A two-helix minibinder for an AraC-type DNA-binding protein

A phenylalanine flanked by a lysine and a histidine stands out on one helix of the target, an AraC-type DNA-binding protein from Bacteroidota. Its ring offers a hydrophobic patch among polar and positively charged neighbours. The binder is a 68-residue miniprotein. All structures and binding effects described here come from computation, and none has been measured in a laboratory.

Target sequence: MPLPAPPTFYQQQMDQLRTTVYPPPEQVARVRRAKQFMERQFSERILLDALCREAFLSKFHFLRLFKRLYGQTPYQYLTSVRIQQAKLRLRQGQPARAVCFAVGFDSVGSFTTLFRKMTGTTPGTFQRRHAQKSNFQERS

Starting binder sequence: NFSGKSKGDLKMIAYPRLFEIKERVEEIFEKLIEKSESEKIAEFLLETFEILMKIIQKIAKLIPKIFQ

Modelled complex:
């Protein structure tokens, strides 16, 4: 009866199942540029296909690498950028409906739901708690 | 010995099978994600894929303990 496969084959199978390969630096740099594009253009419609073309990666590999590098999917990250930008505009006293569209949401309902999910409060309540003094002249 | 397998022999069978499952899962999800027309669906499929990969990795870590 032949012996089992040699230990080096066995060790290779274990290592492939148990370890993560570090991504090539060039792929990291291209995905970083796609992230930076999202940060500059957050108020615009951003298509996953366009991000993948910028990174020269398939959707599968782009999504995996992006989430591995940044801990979020591209959509999750874009939403976080938009909510952070919305907080800034709400503090400045801009109306919540105008802020919604200014930061790239296409419905007030979606904006309100995601804002509450991410900040713990609605945009209107957030604005009442954090509004700067200069915007009181515009409340009437 | 034809009539039985040692624990070492079972490891030699279990790891290649698990690796084949890993590769097949990767192929299936790569196709599903490429065909998706919604970024929400593509991201949901990725998250599902990641759960399956974590399960496969946990099984791989248990094989030495089960078959020792």
């Amino acid at each position: 009866m032949p012996l089992p496969a040699p230990p080096t084959f066995y060790q290779q199978q274990m290592d492939q199942l148990r370890t993560t390969v570090y991504p090539p630096p060039e792929q990291v740099a291209r995905v970083r540029r796609a992230k930076q594009f999202m940060e500059r253009q957050f108020s615009e419609r951003i298509l996953l296909d366009a991000l993948c073309r910028e990174a020269f990666l398939s959707k599968f590999h782009f999504l995996r690498l992006f989430k591995r590098l940044y801990g979020q999917t591209p959509y999750q990250y874009l939403t976080s950028v938009r909510i952070q930008q919305a907080k800034l505009r709400l503090r400045q006293g801009q109306p919540a409906r105008a802020v919604c569209f200014a930061v790239g949401f296409d419905s007030v309902g979606s904006f309100t739901t995601l804002f509450r999910k991410m900040t713990g409060t609605t945009p209107g309540t957030f604005q009442r708690r954090h509004a700067q003094k200069s915007n009181f002249q515009e409340r009437s | 010995n034809f009539s039985g397998k040692s624990k070492g022999d079972l490891k030699m069978i279990a790891y290649p099978r698990l690796f084949e499952i890993k590769e097949r899962v990767e192929e299936i999800f790569e196709k599903l994600i490429e065909k998706s027309e919604s970024e929400k669906i593509a991201e949901f499929l990725l998250e599902t894929f990641e759960i399956l990969m974590k399960i496969i990795q946990k099984i791989a870590k248990l094989i030495p303990k089960i078959f020792q």

That phenylalanine is the target's F60. In the starting model, binder residues E30, I33 and F49 gather around it. The early part of the binder's first helix lies along the target's F9 to L17, while its second helix runs past the target's L48, L63, R64, K67 and Y75. Each design mutates the baseline, meaning the best binder so far, and is compared with it. Mutations always refer to the binder.

E43R+E50D ranks far lower than the starting binder, and no reliable bound structure emerges. Both positions lie in the second helix. E43 hydrogen-bonds to the target's T73 and the backbone of Y75, while E50 forms a salt bridge with the target's K67. Arginine cannot accept hydrogen bonds as glutamate does, and aspartate has less reach, so either mutation could be responsible.

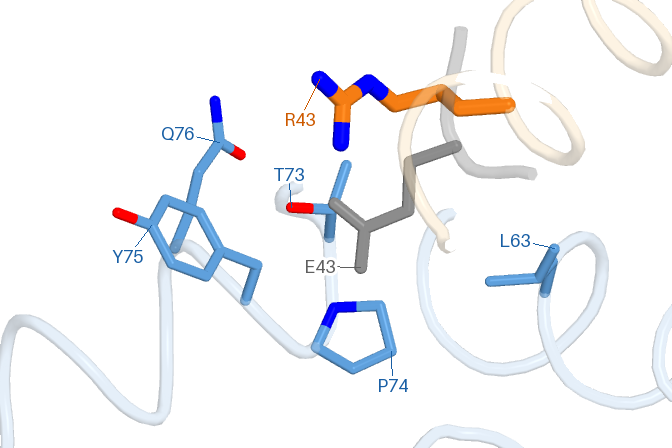
E43R beside target residues L63 and T73 to Q76, with the old side chain gray, the new one orange and the target's residues blue. Each close-up shows one of several predicted models, with close polar atoms joined by dashes; the description keeps to bonds found in a majority of the models.

A42R+E43D is predicted to be neutral, so the baseline stays. In the second helix, A42 only grazes the target's L48 and L63; arginine rests against both but brings its charge near the target's K59. D43 keeps the hydrogen bond to the target's T73 and loses the one to Y75's backbone. Binder S36 also loses its bond to the target's K59. Gains and losses may cancel.

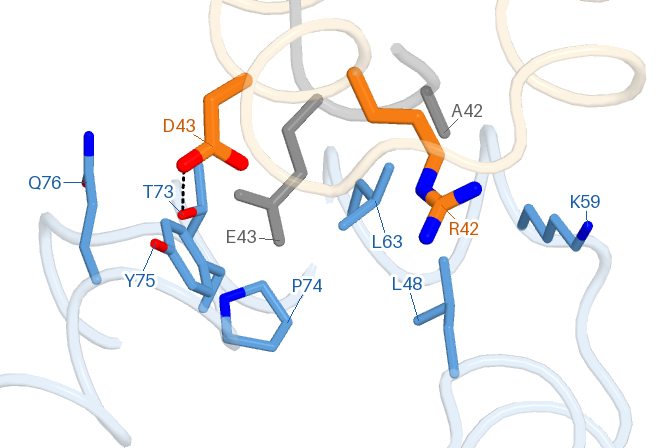
A42R+E43D with target residues L48, K59, L63 and T73 to Q76.

E39D comes out ahead in the prediction and becomes the baseline. Near the start of the second helix, glutamate simply leans on the target's L48. Aspartate, one methylene shorter, keeps that contact and adds a hydrogen bond to the L48 backbone, plausibly because its carboxylate sits at a more convenient distance. Elsewhere, binder E26 gains a salt bridge with the target's R64.

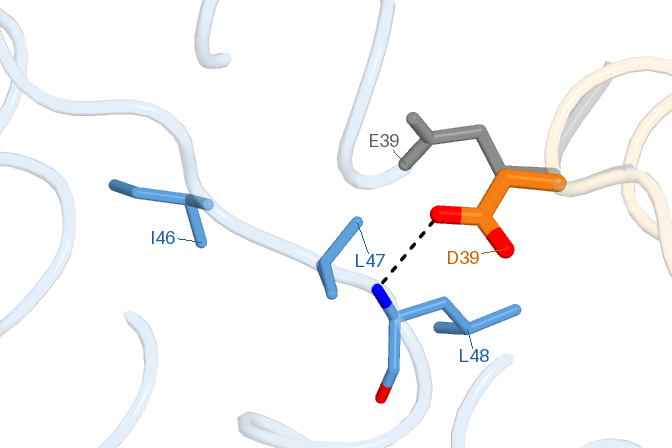
E39D next to the target's I46, L47 and L48.

I33M+A60W is inferior by the score and is dropped. In the first helix, methionine touches the target's K59 and F60 just as isoleucine does. In the second, tryptophan trades alanine's contact with the target's L17 for Y10, Q11 and M14. The binder shifts, and its M12, Y15 and L18 each lose a contact. The large indole may be displacing that end, though the mutations are not tested separately.

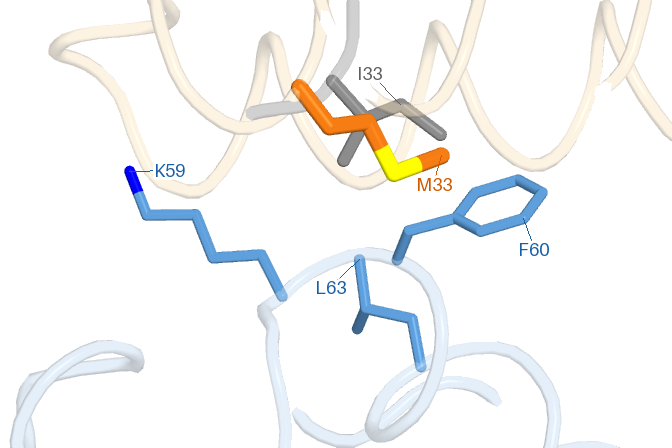
I33M beside the target's K59, F60 and L63.

F19V+L46Y is superior by the score, and both mutations join E39D in the baseline. In the first helix, F19 lies against the target's Q13 and Q16, whereas the smaller valine meets L17, a hydrophobic partner. In the second, tyrosine touches the same target residues as leucine: F60, L63, R64 and K67. Its ring may cover them more fully, since it suits both nonpolar groups and the long stems of basic side chains. Binder M12 and E26 gain contacts with the target's F9 and F60 respectively. The credit belongs to the pair.

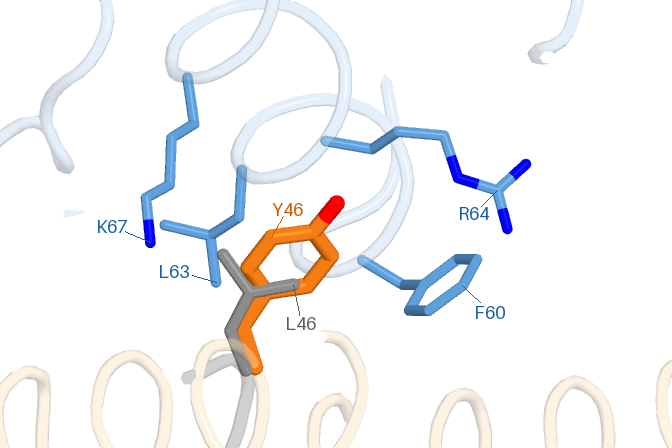
L46Y among the target's F60, L63, R64 and K67.

A42W is predicted to be strongly deleterious and is not kept. Tryptophan presses against the target's L48 and L63, which alanine hardly reaches. Meanwhile, binder E26, E43 and E47 lose contact with the target's F60, L63 and T73 respectively. The rigid ring may act as a wedge, making local contacts at the expense of the wider fit.

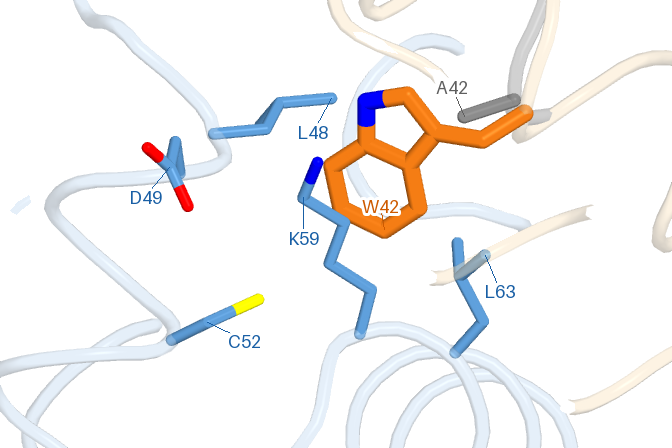
A42W with target residues L48, D49, C52, K59 and L63.

L18F leaves the ranking essentially unchanged, and leucine stays. This first-helix residue rests on the target's L17, while phenylalanine finds no lasting partner. Binder M12 and V19 also let go of the target's F9 and L17. That these losses cost so little suggests this end contributes modestly.

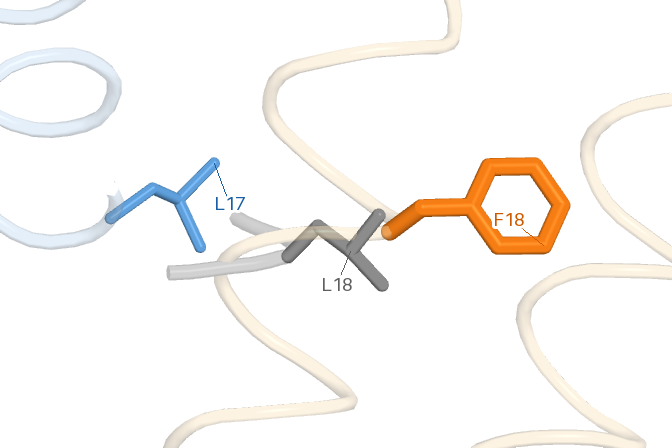
L18F near the target's L17.

D9E is neutral in the prediction and is not adopted. Neither acid, early in the first helix, holds a stable contact with the target, so keeping the charge while adding a methylene has little to act on. Binder E43 picks up a distant contact with the target's P74, without evident benefit.

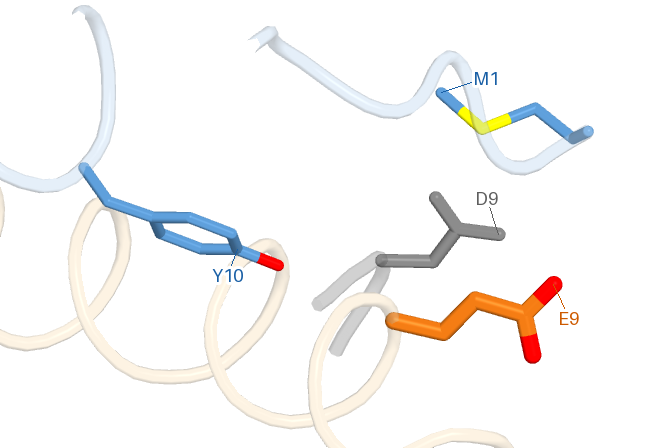
D9E with the target's M1 and Y10.

E34H+A42Y comes out far behind in the prediction and is discarded. At the end of the first helix, E34 hydrogen-bonds to the target's S58 and to the backbone of K59 and F60. An acid suits such a spot, where backbone amides are exposed at the start of a helix. Histidine makes none of these bonds and only brushes K59. Y42 contacts the target's L48 and L63, but binder D39 loses its hold on L48. Either disruption could account for the drop.

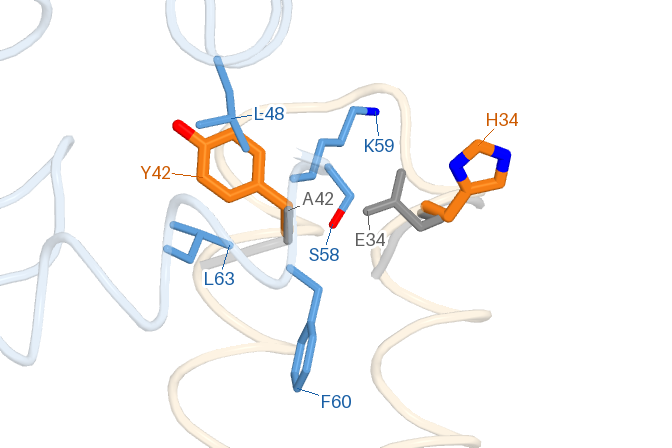
E34H+A42Y beside target residues L48, S58, K59, F60 and L63.

A42M+Q57V also ranks much lower, leaving the baseline in place. Methionine reaches the target's L48 and K59, while binder E26 comes away from the target's F60. Farther along the second helix, Q57 skims the target's L17 and R18, and valine is equally marginal against M14 and L17. The tryptophan result makes position 42 the likelier cause, without proving it.

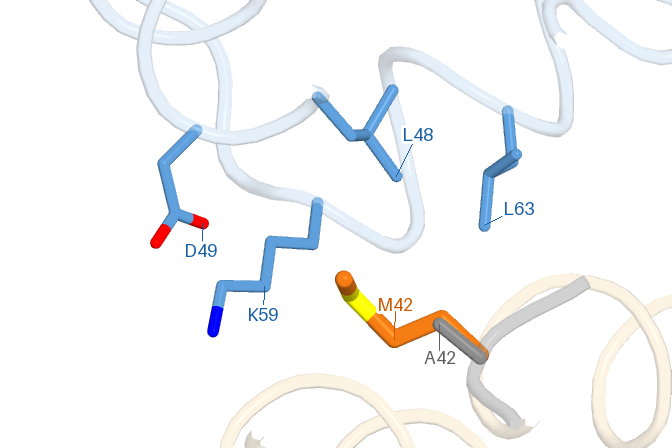
A42M with the target's L48, D49, K59 and L63.

E30L+K61R is predicted to be deleterious and is set aside. Leucine preserves the first helix's contact with the target's F60 but cannot make glutamate's hydrogen bond to H61. In the second helix, K61 sits near the like-charged target residue R18, and arginine makes no persistent contact. The missing hydrogen bond is a plausible cause, although it is not isolated.

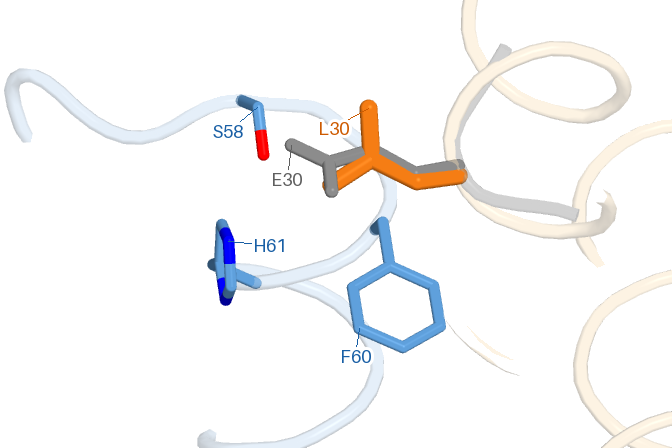
E30L next to the target's S58, F60 and H61.

K40R+F49T ranks level with the baseline and is not carried forward. Both sit in the second helix. Arginine retains lysine's contact with the target's Y75 and adds a hydrogen bond to it, while the small threonine gives up most of phenylalanine's contact with the target's F60. The effects may offset each other, or both may be minor.

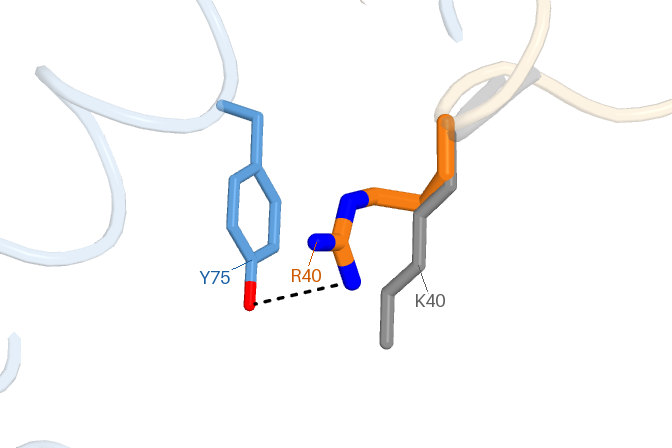
K40R beside the target's Y75.

Y15E+E34D makes no appreciable difference by the score, so the baseline holds. Y15, in the first helix, covers the target's Y10, Q13 and M14; glutamate keeps none of these contacts, and binder M12, L18 and V19 disengage too. D34 loses the bond to the target's S58 but retains those to the K59 and F60 backbone. This suggests that the backbone bonds matter more than the packing around binder position 15.

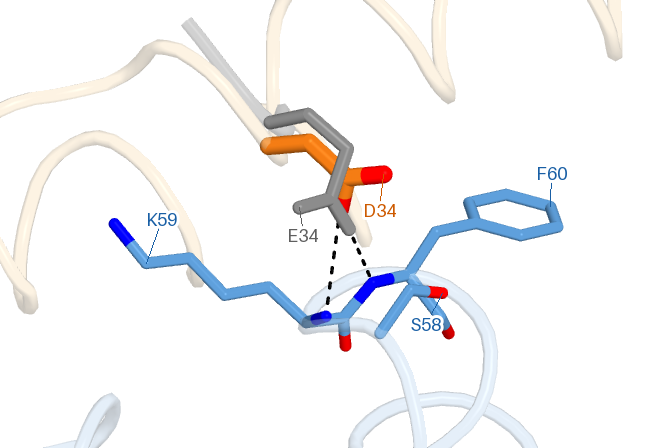
E34D with the target's S58, K59 and F60.

K61Y is predicted to be neutral and is left out. Tyrosine removes the positive charge near the target's R18 but forms no consistent contact of its own. Any repulsion there is probably weak, as is common for flexible side chains exposed to water.

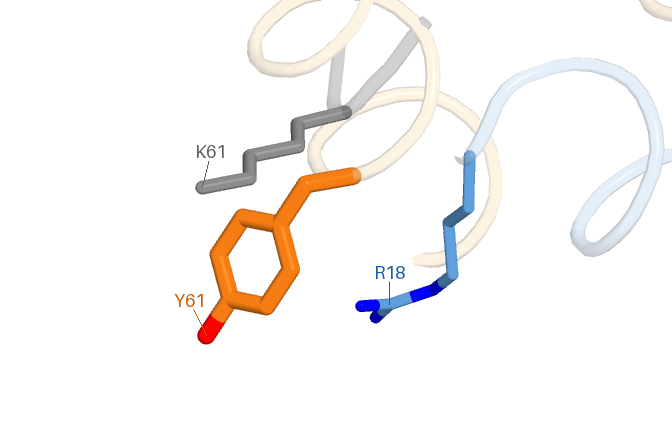
K61Y near the target's R18.

A42L is far inferior by the score, and alanine remains. Leucine makes only glancing contact with the target's L48 and K59. Binder D39 loses its hydrogen bond and packing at L48, and E26 leaves the target's F60. Every design with a larger hydrophobic residue here falls sharply, which suggests crowding. Size alone cannot explain it, because arginine is tolerated alongside E43D on the starting binder; its flexible, water-compatible side chain may be easier to accommodate.

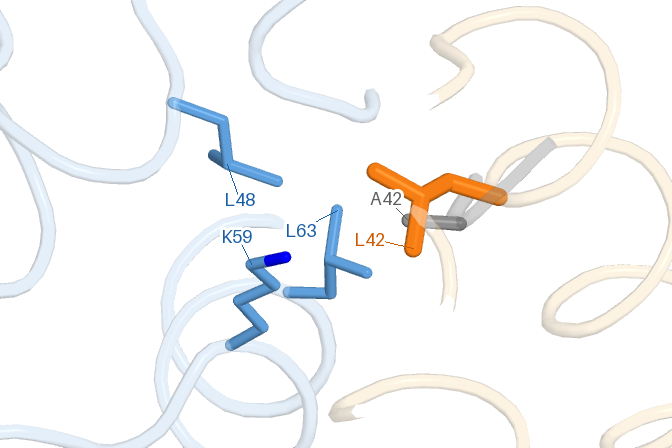
A42L with the target's L48, K59 and L63.

I33G is predicted to be severely deleterious, yields no dependable bound structure, and is dropped. Isoleucine lies against the target's F60 and K59, and glycine has no side chain to replace it. Glycine also tends to destabilize helices, so the loss may reflect both an empty space at the interface and a looser first helix.

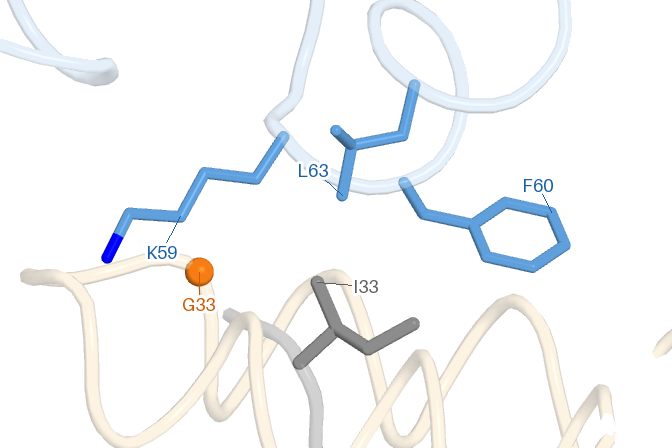
I33G, laid onto the baseline's pose, with the target's K59, F60 and L63.

D39E+Y46L, which restores two starting residues, comes out behind in the prediction and is not kept. E39 makes the backbone hydrogen bond to the target's L48 this time, so that bond alone cannot explain aspartate's earlier advantage. Leucine holds the target's L63 and R64 but loses F60 and K67. The bond from binder E30 to the target's H61 disappears, as does the salt bridge from binder E47 to the target's K67. This fits a useful role for tyrosine, although both reversions may contribute.

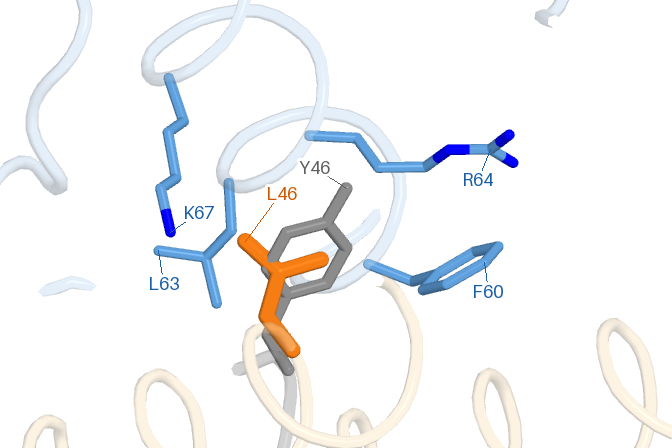
Y46L among the target's F60, L63, R64 and K67.

V19M ranks about the same as the baseline, and valine is retained. The longer methionine keeps the contact with the target's L17 and extends to Q16, while binder E26 loses its interactions with the target's F60 and R64. Either aliphatic side chain seems acceptable here.

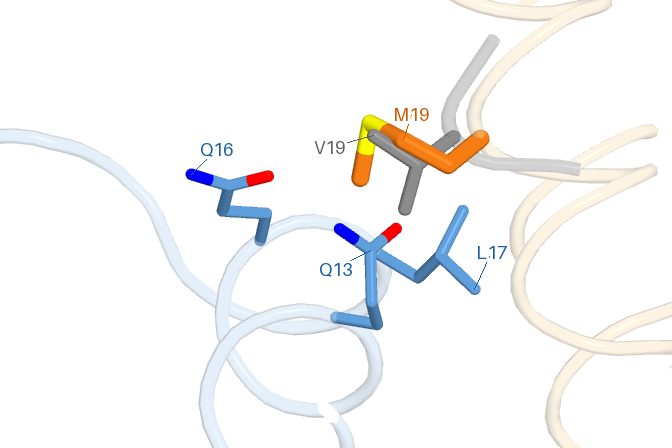
V19M beside the target's Q13, Q16 and L17.

The best design overall carries F19V+E39D+L46Y. It ranks far higher than the starting binder, and its interface is predicted with confidence.

Final binder sequence: NFSGKSKGDLKMIAYPRLVEIKERVEEIFEKLIEKSESDKIAEFLYETFEILMKIIQKIAKLIPKIFQ

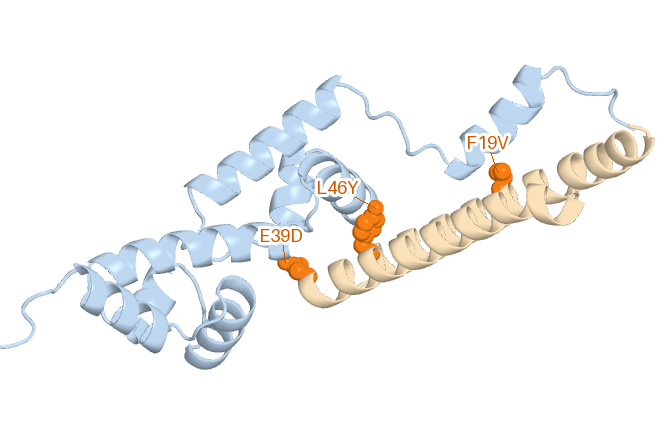
The whole final complex, with the target pale blue, the binder pale orange and the side chains that differ from the start as orange spheres.

The predictions favor a binder that surrounds the target's F60 with a hydrophobic side chain at position 33, such as isoleucine, and probably tyrosine at 46, which also spans the target's L63, R64 and K67. Around this core they favor acids. Aspartate at 39 meets the target's L48, and either aspartate or glutamate at 34 bonds to the target's K59 and F60 backbone. Designs containing paired mutations give less direct support for glutamate at 30 facing the target's H61, an acid at 43 facing its T73, and glutamate at 50 facing its K67.

The clearest things to avoid, by these predictions, are glycine at 33 and a bulky hydrophobic residue at 42, where alanine serves well. Designs with histidine at 34, arginine at 43 or tryptophan at 60 also rank lower, though each carries a second mutation. Binder positions 9, 15, 18 and 61 appear tolerant of the changes tried, and 19 accepts valine or methionine. Added contacts alone do not bring better predicted binding to this target, and a substitution is best judged by whether the packing and hydrogen bonds around it survive.